Q: The target is a tail protein from a viral metagenome. Where does this 89-residue minibinder meet it?

Target: MKDFINAIAMLWRRQRYVSLTGSGIICKTPGYLVYAHMIGTFAETSTVAVHDGENSNEEKIVDLKAYYSGADHFVPSLPVPFQRGLYAGFGATATSFTAVIITRRE

Starting binder: SPDNFDLELVFVLGDVVLSYVIYEEDGEYVSEASMHDREDESKKIPVTIIEEKYEGTKLTAYVRVDETGQIYEIDYDGLKNSISARLVQ

The two are predicted to dock like this:
């Protein structure tokens, strides 16, 4: 209940939207993954793996795959915690990848 | 920057990061755009917001890179949880 209320209360305030077009760090601090999506490229199947950490060798928590110009979404019923940070590893260049996160600022 | 923003959009665009933030200052909402080198946040690239449009839960902003004259269109859709930044000149 409390986590759900907090996520709803923060859906459009204090949420950070991070967009990538290639592999990279989304966030370097612990937080919660609220939502992610990708849109593929016209020319090929695209993949994005999301890792708890700062690189693609750390624990994978989400796999996304889009066929050509298709899309894929990660819509968890509750925000998914990440303990170290958040990193996106691309299998191919997506047209867009977006993560919506709730972070702790230090 | 303070941690009490209303909306923050971050676009990693190759070698640069484009950011757009809305926050409250002195009872009024303020929007700011910034751009910096991806590897060195202290290396700022001057940008100017030239237009902003709000419609329901949607935001469209146009941001010019001052030195090159490039214009980015930023789009936010709060219902779809989607953001984009595209070079439109």

A: The binder's first strand pairs with the target strand around Tyr17 and Ser19, beside a loop carrying target Arg13 and Arg14. All structures and binding outcomes here are computed predictions, not measurements.

Q: Each step alters the best design so far, the parent sequence. What does D6F+L9D+R38K do?

A: Binder Asp6 forms a salt bridge with target Arg13, Leu9 rests on target Tyr17, and Arg38 hydrogen-bonds to target Ser23. The predicted effect is negative, with no reliable placement of the binder. Putting a charge against Tyr17 may hurt, though no substitution is isolated.

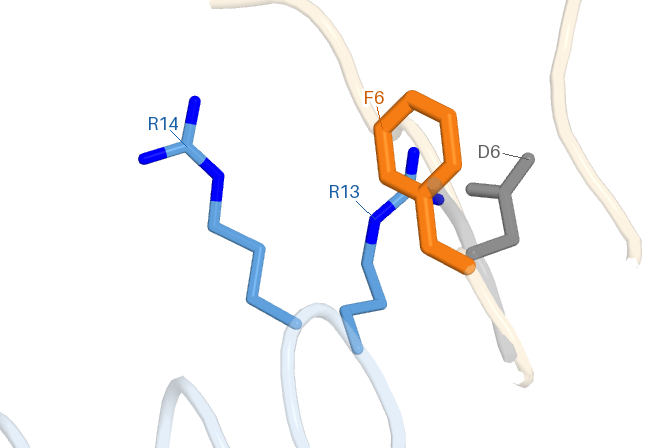
D6F overlaid on the parent pose near target Arg13 and Arg14, with the old side chain gray, the new orange and target residues blue. Here and below, any dashes link polar atoms that lie close in one sampled model; only those that persist from model to model count as bonds in the text.

Q: And D6N alone?

A: This gives up the same salt bridge to target Arg13. It scores above the start and becomes the parent sequence. Binder Asn6 makes backbone hydrogen bonds with target Arg13 and Gln15, while binder Phe5 moves onto target Ile5 and Ile8. The neutral amide may let the strand pairing extend.

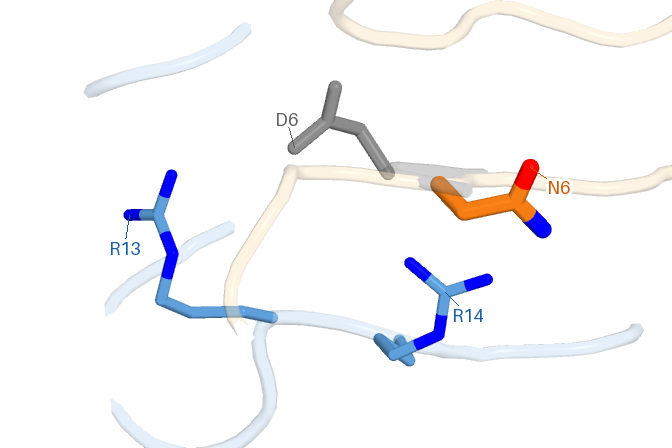
D6N near target Arg13 and Arg14, with the old binder overlaid on the new pose.

Q: What about F5E+L7K+L59Y?

A: Binder Phe5, Leu7 and Leu59 together cover target Phe4, Ile5 and Ile8 on a helix, and Leu7 also meets target Tyr17. The variant is far less likely to bind, by the model, and has no dependable pose. Two new charges probably suit this hydrophobic surface poorly.

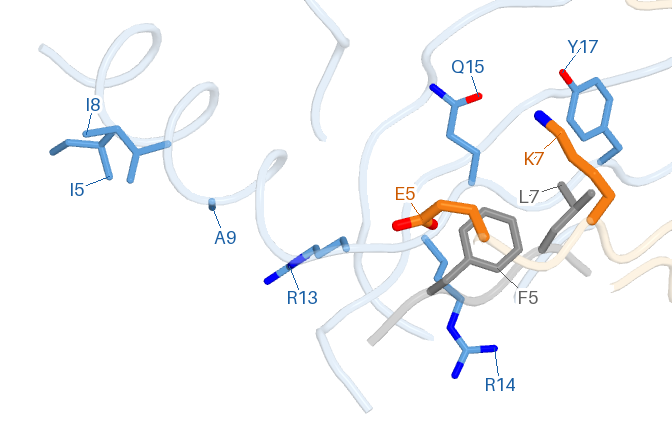
L7K and F5E near target Ile5, Ile8 and Tyr17.

Q: How does F11Y+R38N+K58E fare?

A: Binder Phe11 lies against target Ser19, Arg38 bonds to the target's Ser23 backbone, and Lys58 grazes target Phe4. This scores far below the parent sequence. No trustworthy pose emerges, so contacts cannot explain why.

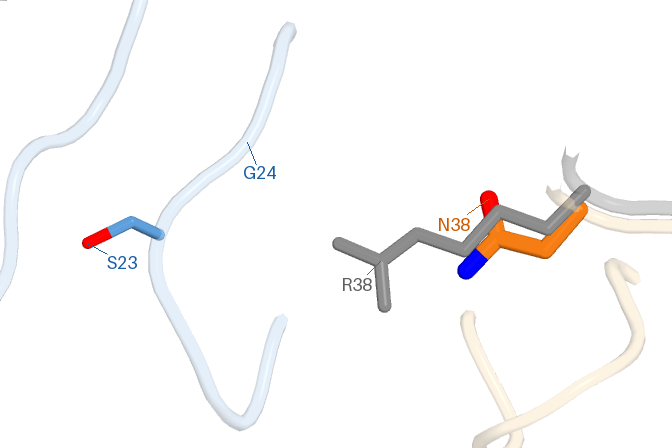
R38N overlaid on the parent pose near target Ser23 and Gly24.

Q: What happens with N4D+V10I+V12Q?

A: Binder Asn4 has a backbone hydrogen bond to target Arg14, while Val10 and Val12 pair with the target strand, covering its Arg16, Val18 and Leu20. The variant is predicted to bind much more tightly, and all three substitutions carry forward. Those contacts persist, and binder Gln12 adds hydrogen bonds to target Thr21 and Gly22. Its longer, polar side chain plausibly helps, though the credit may be shared.

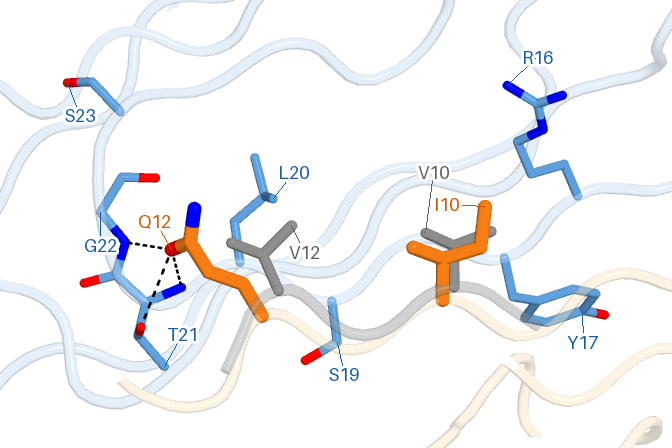
V10I and V12Q near target Arg16, Ser19, Thr21 and Gly22.

Q: And F5Y+Y54R+T57M?

A: Binder Phe5 touches target Ile5, Ile8, Ala9 and Arg13; Tyr54 meets target Met1 and Phe4; Thr57 meets target Ala7 and Ile8. The predicted effect is positive, making this the parent sequence. Binder Tyr5 now lies along target Arg14, pairs with its backbone and hydrogen-bonds to target Thr103. Binder Asp4 gains salt bridges to target Arg13 and Arg14, Arg54 keeps target Phe4, and Met57 reaches target Leu11. The new hydroxyl may help settle the loop beside the arginines.

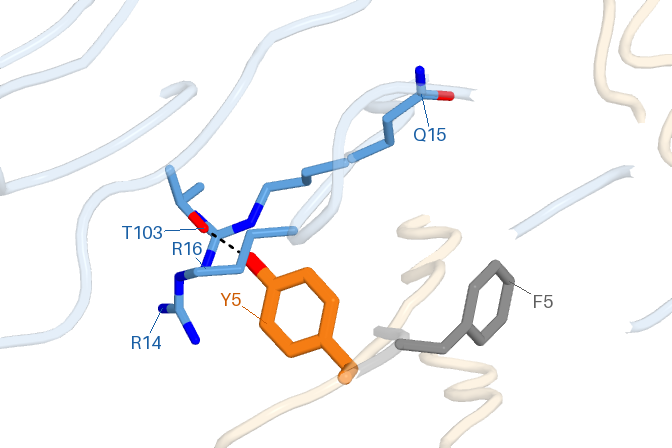
F5Y near target Arg14 and Thr103, with the old binder overlaid on the new pose.

Q: What does D4E+K58E+I83V do?

A: Binder Asp4 bridges to target Arg13, Arg14 and Arg105, Lys58 skims target Phe4, and Ile83 covers target Tyr17 and Ser19. Predicted binding is much weaker. Glu4 keeps only the Arg14 bridge, and Val83 loses Ser19. The longer acid may fit the arginines badly, although the other substitutions could contribute.

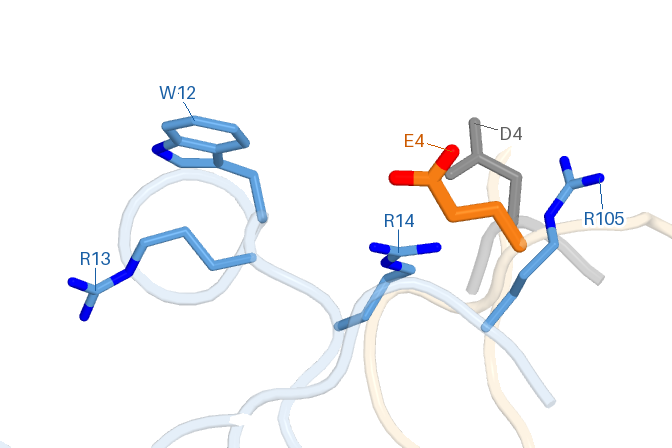
D4E near target Arg13, Arg14 and Arg105.

Q: What about D4P+N6D+R54F?

A: Binder Asp4 holds those arginines, Asn6 pairs with target Gln15, and Arg54 leans on target Phe4. The result falls far below the parent sequence. Pro4 makes no lasting contact, Asp6 shifts to target Ile5, and binder Tyr5 loses its partners. Phe54 adds target Met1, apparently too little to offset a disrupted loop.

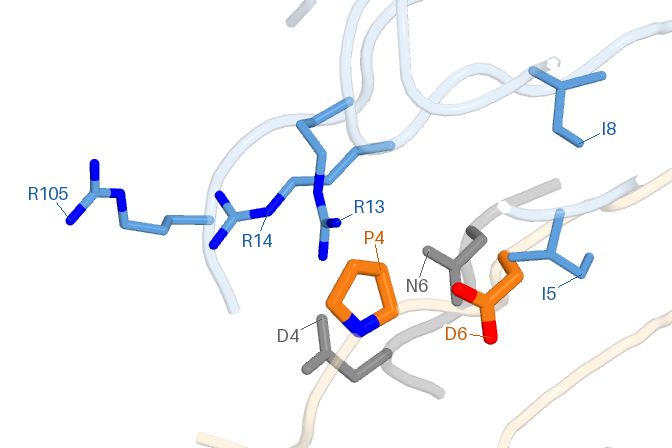
N6D and D4P near target Ile5, Arg13, Arg14 and Arg105.

Q: And L7Y+R54Y+G56L?

A: Binder Leu7 sits against target Gln15 and Tyr17, Arg54 meets target Phe4, and Gly56 brushes the target helix. The predicted effect is strongly negative. Tyr7 gains a hydrogen bond to target Tyr17, but binder Tyr5 loses its backbone pairing and Gln12 releases target Thr21. Added bulk may nudge the strand out of place.

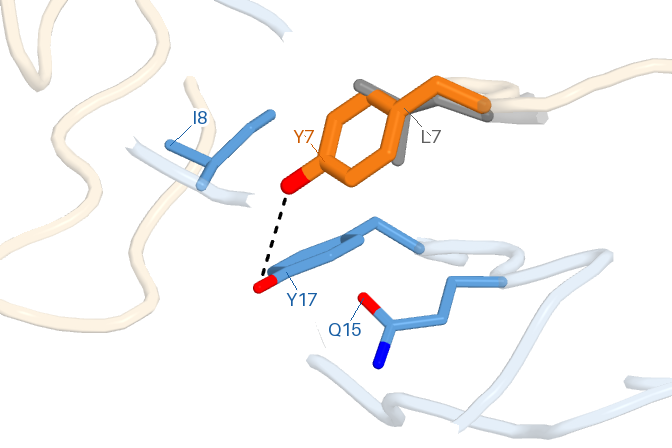
L7Y near target Ile8, Gln15 and Tyr17.

Q: How does Y5P fare?

A: Binder Tyr5 engages target Arg14 and Thr103. With proline, the model finds binding less likely. Pro5 only grazes Arg14, probably because it lacks both the aromatic ring and a backbone NH to donate.

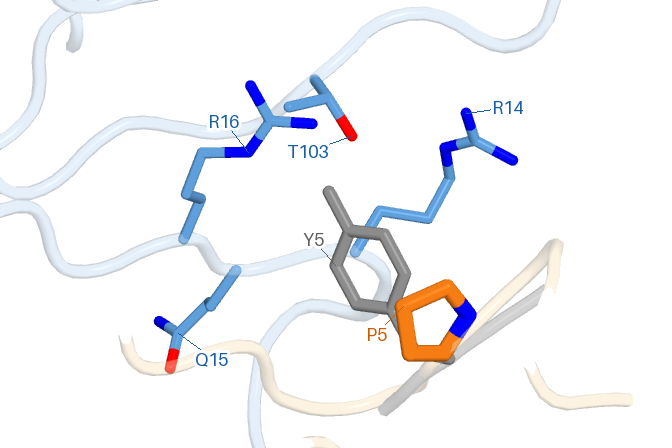
Y5P near target Arg14 and Thr103.

Q: And Q12F?

A: Binder Gln12 pairs with target Ser19, touches Leu20 and hydrogen-bonds to Thr21 and Gly22. The variant scores below the parent sequence. Phe12 keeps the first two and adds target Val18, but loses the loop bonds, suggesting that polarity matters more here than extra hydrophobic surface.

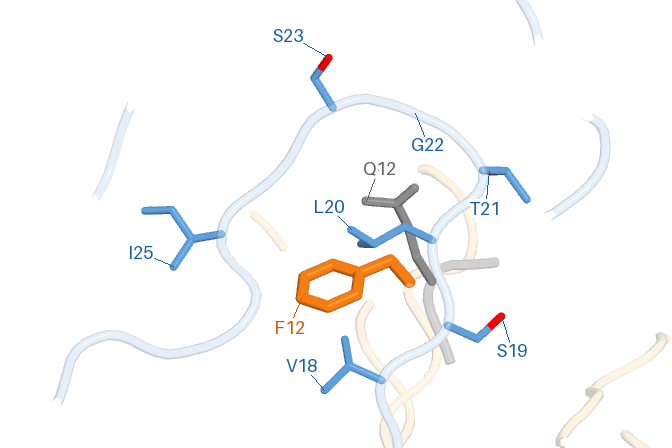
Q12F near target Val18, Leu20, Thr21 and Gly22.

Q: What does I22R do?

A: Binder Ile22, on the second strand, rests against target Phe4. This step is predicted to weaken binding greatly. Arg22 finds no stable partner, the binder shifts, and its Asp4 loses the bridges to target Arg13 and Arg14. A long, charged side chain seems ill-suited to this hydrophobic spot.

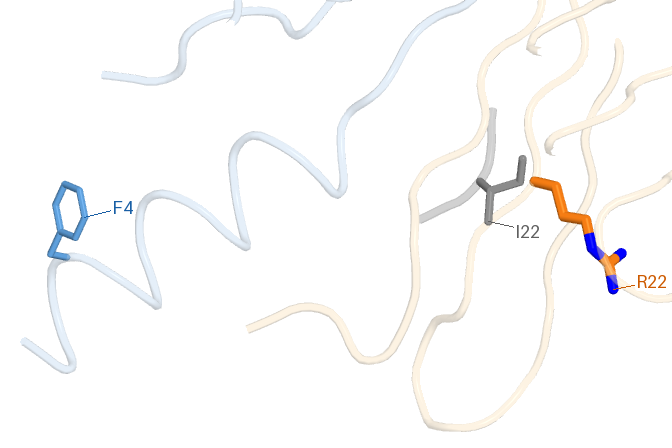
I22R near target Phe4.

Q: What about Y5F+Q12M+E28Q?

A: Binder Tyr5 bonds to target Thr103 and Gln12 to target Thr21 and Gly22, while Glu28 has no consistent contact. The predicted effect is negative. Phe5 and Met12 retain their backbone pairing but lose those hydrogen bonds, a plausible cause.

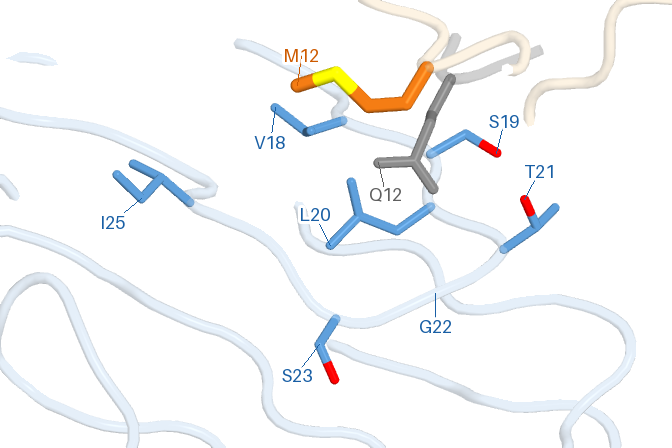
Q12M near target Leu20, Thr21 and Gly22.

Q: And D4N+L9Y+I10K?

A: Binder Asp4 holds the target arginines, Leu9 touches target Tyr17, and Ile10 covers target Arg16 and Val18. By the model, binding becomes far less likely, and no convincing pose remains. Removing an acid and placing lysine beside Arg16 may both disfavor this positively charged site.

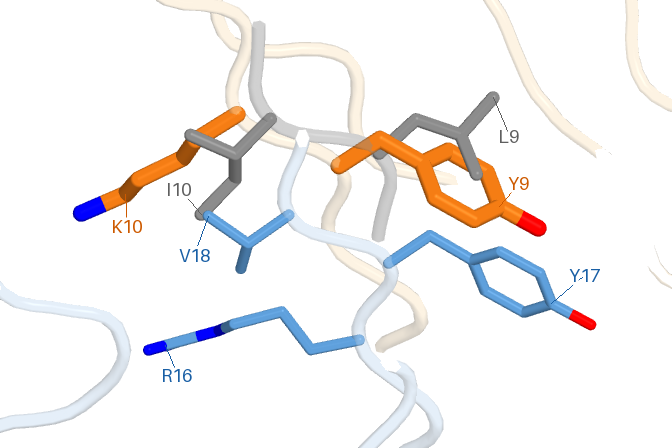
I10K and L9Y overlaid on the parent pose near target Arg16, Tyr17 and Val18.

Q: What happens with Y5F+F11I+R38I?

A: Binder Tyr5 engages target Arg14 and Thr103, whereas Phe11 and Arg38 now only skim the target. The prediction is essentially unchanged, and the parent sequence stays. Phe5 still pairs with Arg14 and rests against Thr103. The ring thus seems more important than the hydroxyl, which points toward Q12M as the liability in Y5F+Q12M+E28Q.

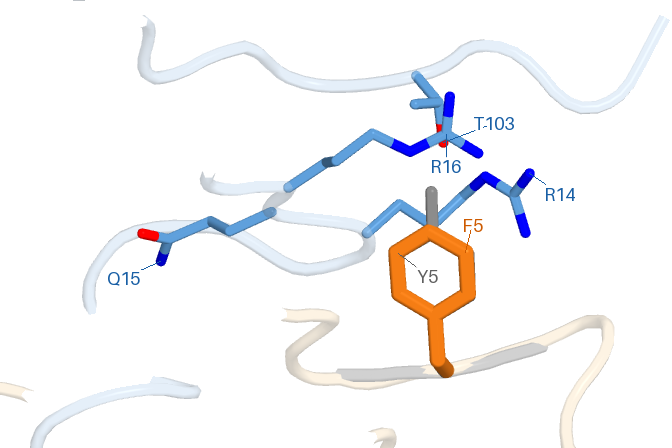
Y5F near target Arg14, Gln15 and Thr103.

Q: And Y5L?

A: This removes the ring lying along target Arg14, and scores far below the parent sequence. Leu5 hardly reaches target Arg13 or Arg14, and binder Asp4 loses its Arg14 bridge. Hydrophobicity alone appears insufficient; a flat ring probably fits better against arginine.

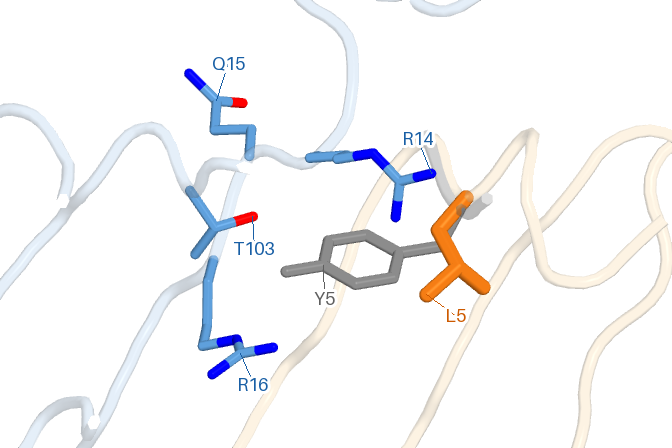
Y5L near target Arg14 and Thr103.

Q: How does L7F+L9M+E41Q fare?

A: Binder Leu7 and Leu9 both contact target Tyr17, and Glu41 forms a salt bridge with target Lys28. Much weaker binding is predicted. Phe7 reaches target Phe4, Met9 nearly leaves Tyr17, and the bridge disappears. Binder Tyr5 and Gln12 also lose hydrogen bonds, so a ring at position 7 may again displace the strand, though it is not isolated.

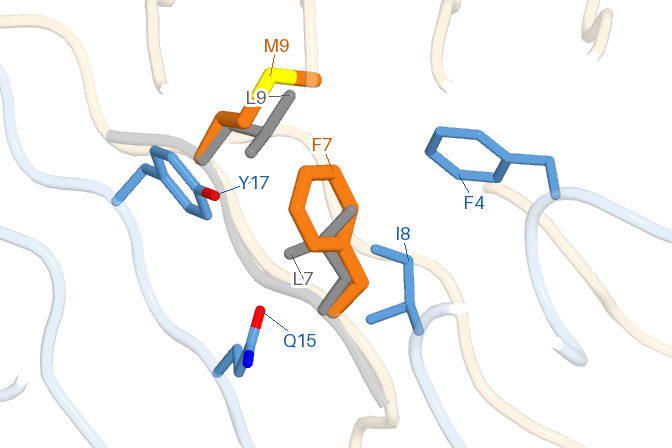
L7F and L9M near target Phe4, Gln15 and Tyr17.

Q: What about M57F?

A: Binder Met57 touches target Ala7 and Leu11. The predicted effect is neutral, so methionine stays. Phe57 touches the same pair, suggesting room for either hydrophobic shape.

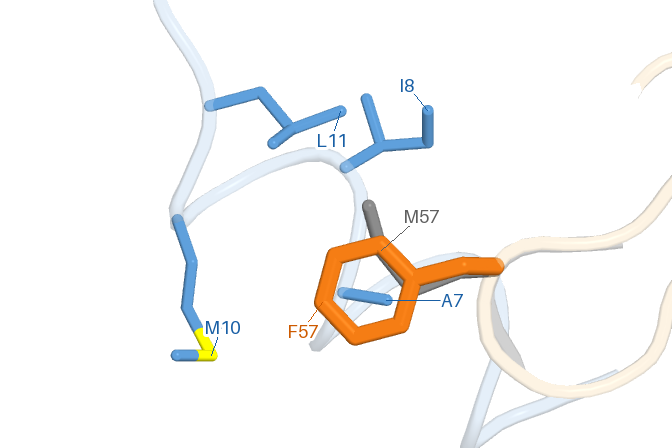
M57F near target Ala7 and Leu11.

Q: Which design is best overall?

A: The one carrying N4D+F5Y+D6N+V10I+V12Q+Y54R+T57M, which scores far above the start and has a confidently predicted interface.

Final binder: SPDDYNLELIFQLGDVVLSYVIYEEDGEYVSEASMHDREDESKKIPVTIIEEKREGMKLTAYVRVDETGQIYEIDYDGLKNSISARLVQ

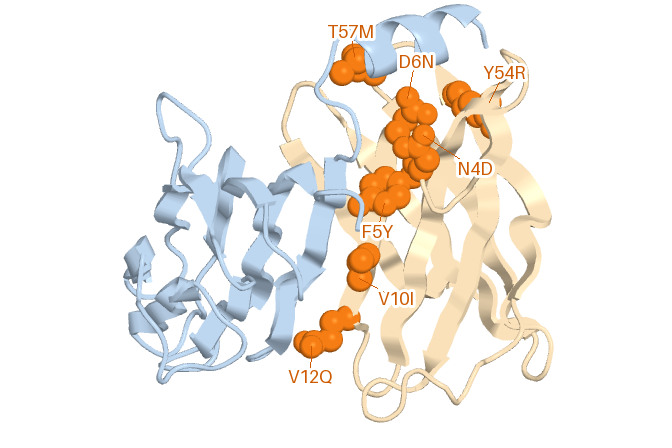
The final complex, with the target pale blue, the binder pale orange and side chains changed from the start as orange spheres.

Q: What does this target want from a binder?

A: The predictions favor a strand, binder positions 6 to 12, paired with target Gln15 through Ser19 and secured at both ends. At one end they prefer Asp4 among the target arginines, an aromatic ring at position 5 and neutral Asn6. At the other they prefer Gln12, hydrogen-bonding to target Thr21 and Gly22.

In between, binder Leu7, Leu9 and Ile10 supply aliphatic packing, and Glu8 complements target Arg16. Hydrophobic binder Ile22, Leu59 and Tyr76 cover target Phe4, with methionine or phenylalanine at position 57 farther along the helix.

The predictions disfavor proline or leucine at binder position 5, phenylalanine at 12 and arginine at 22. Charges at 7, 9 or 10 and rings at 7 also look unfavorable, although that evidence comes only from combined substitutions.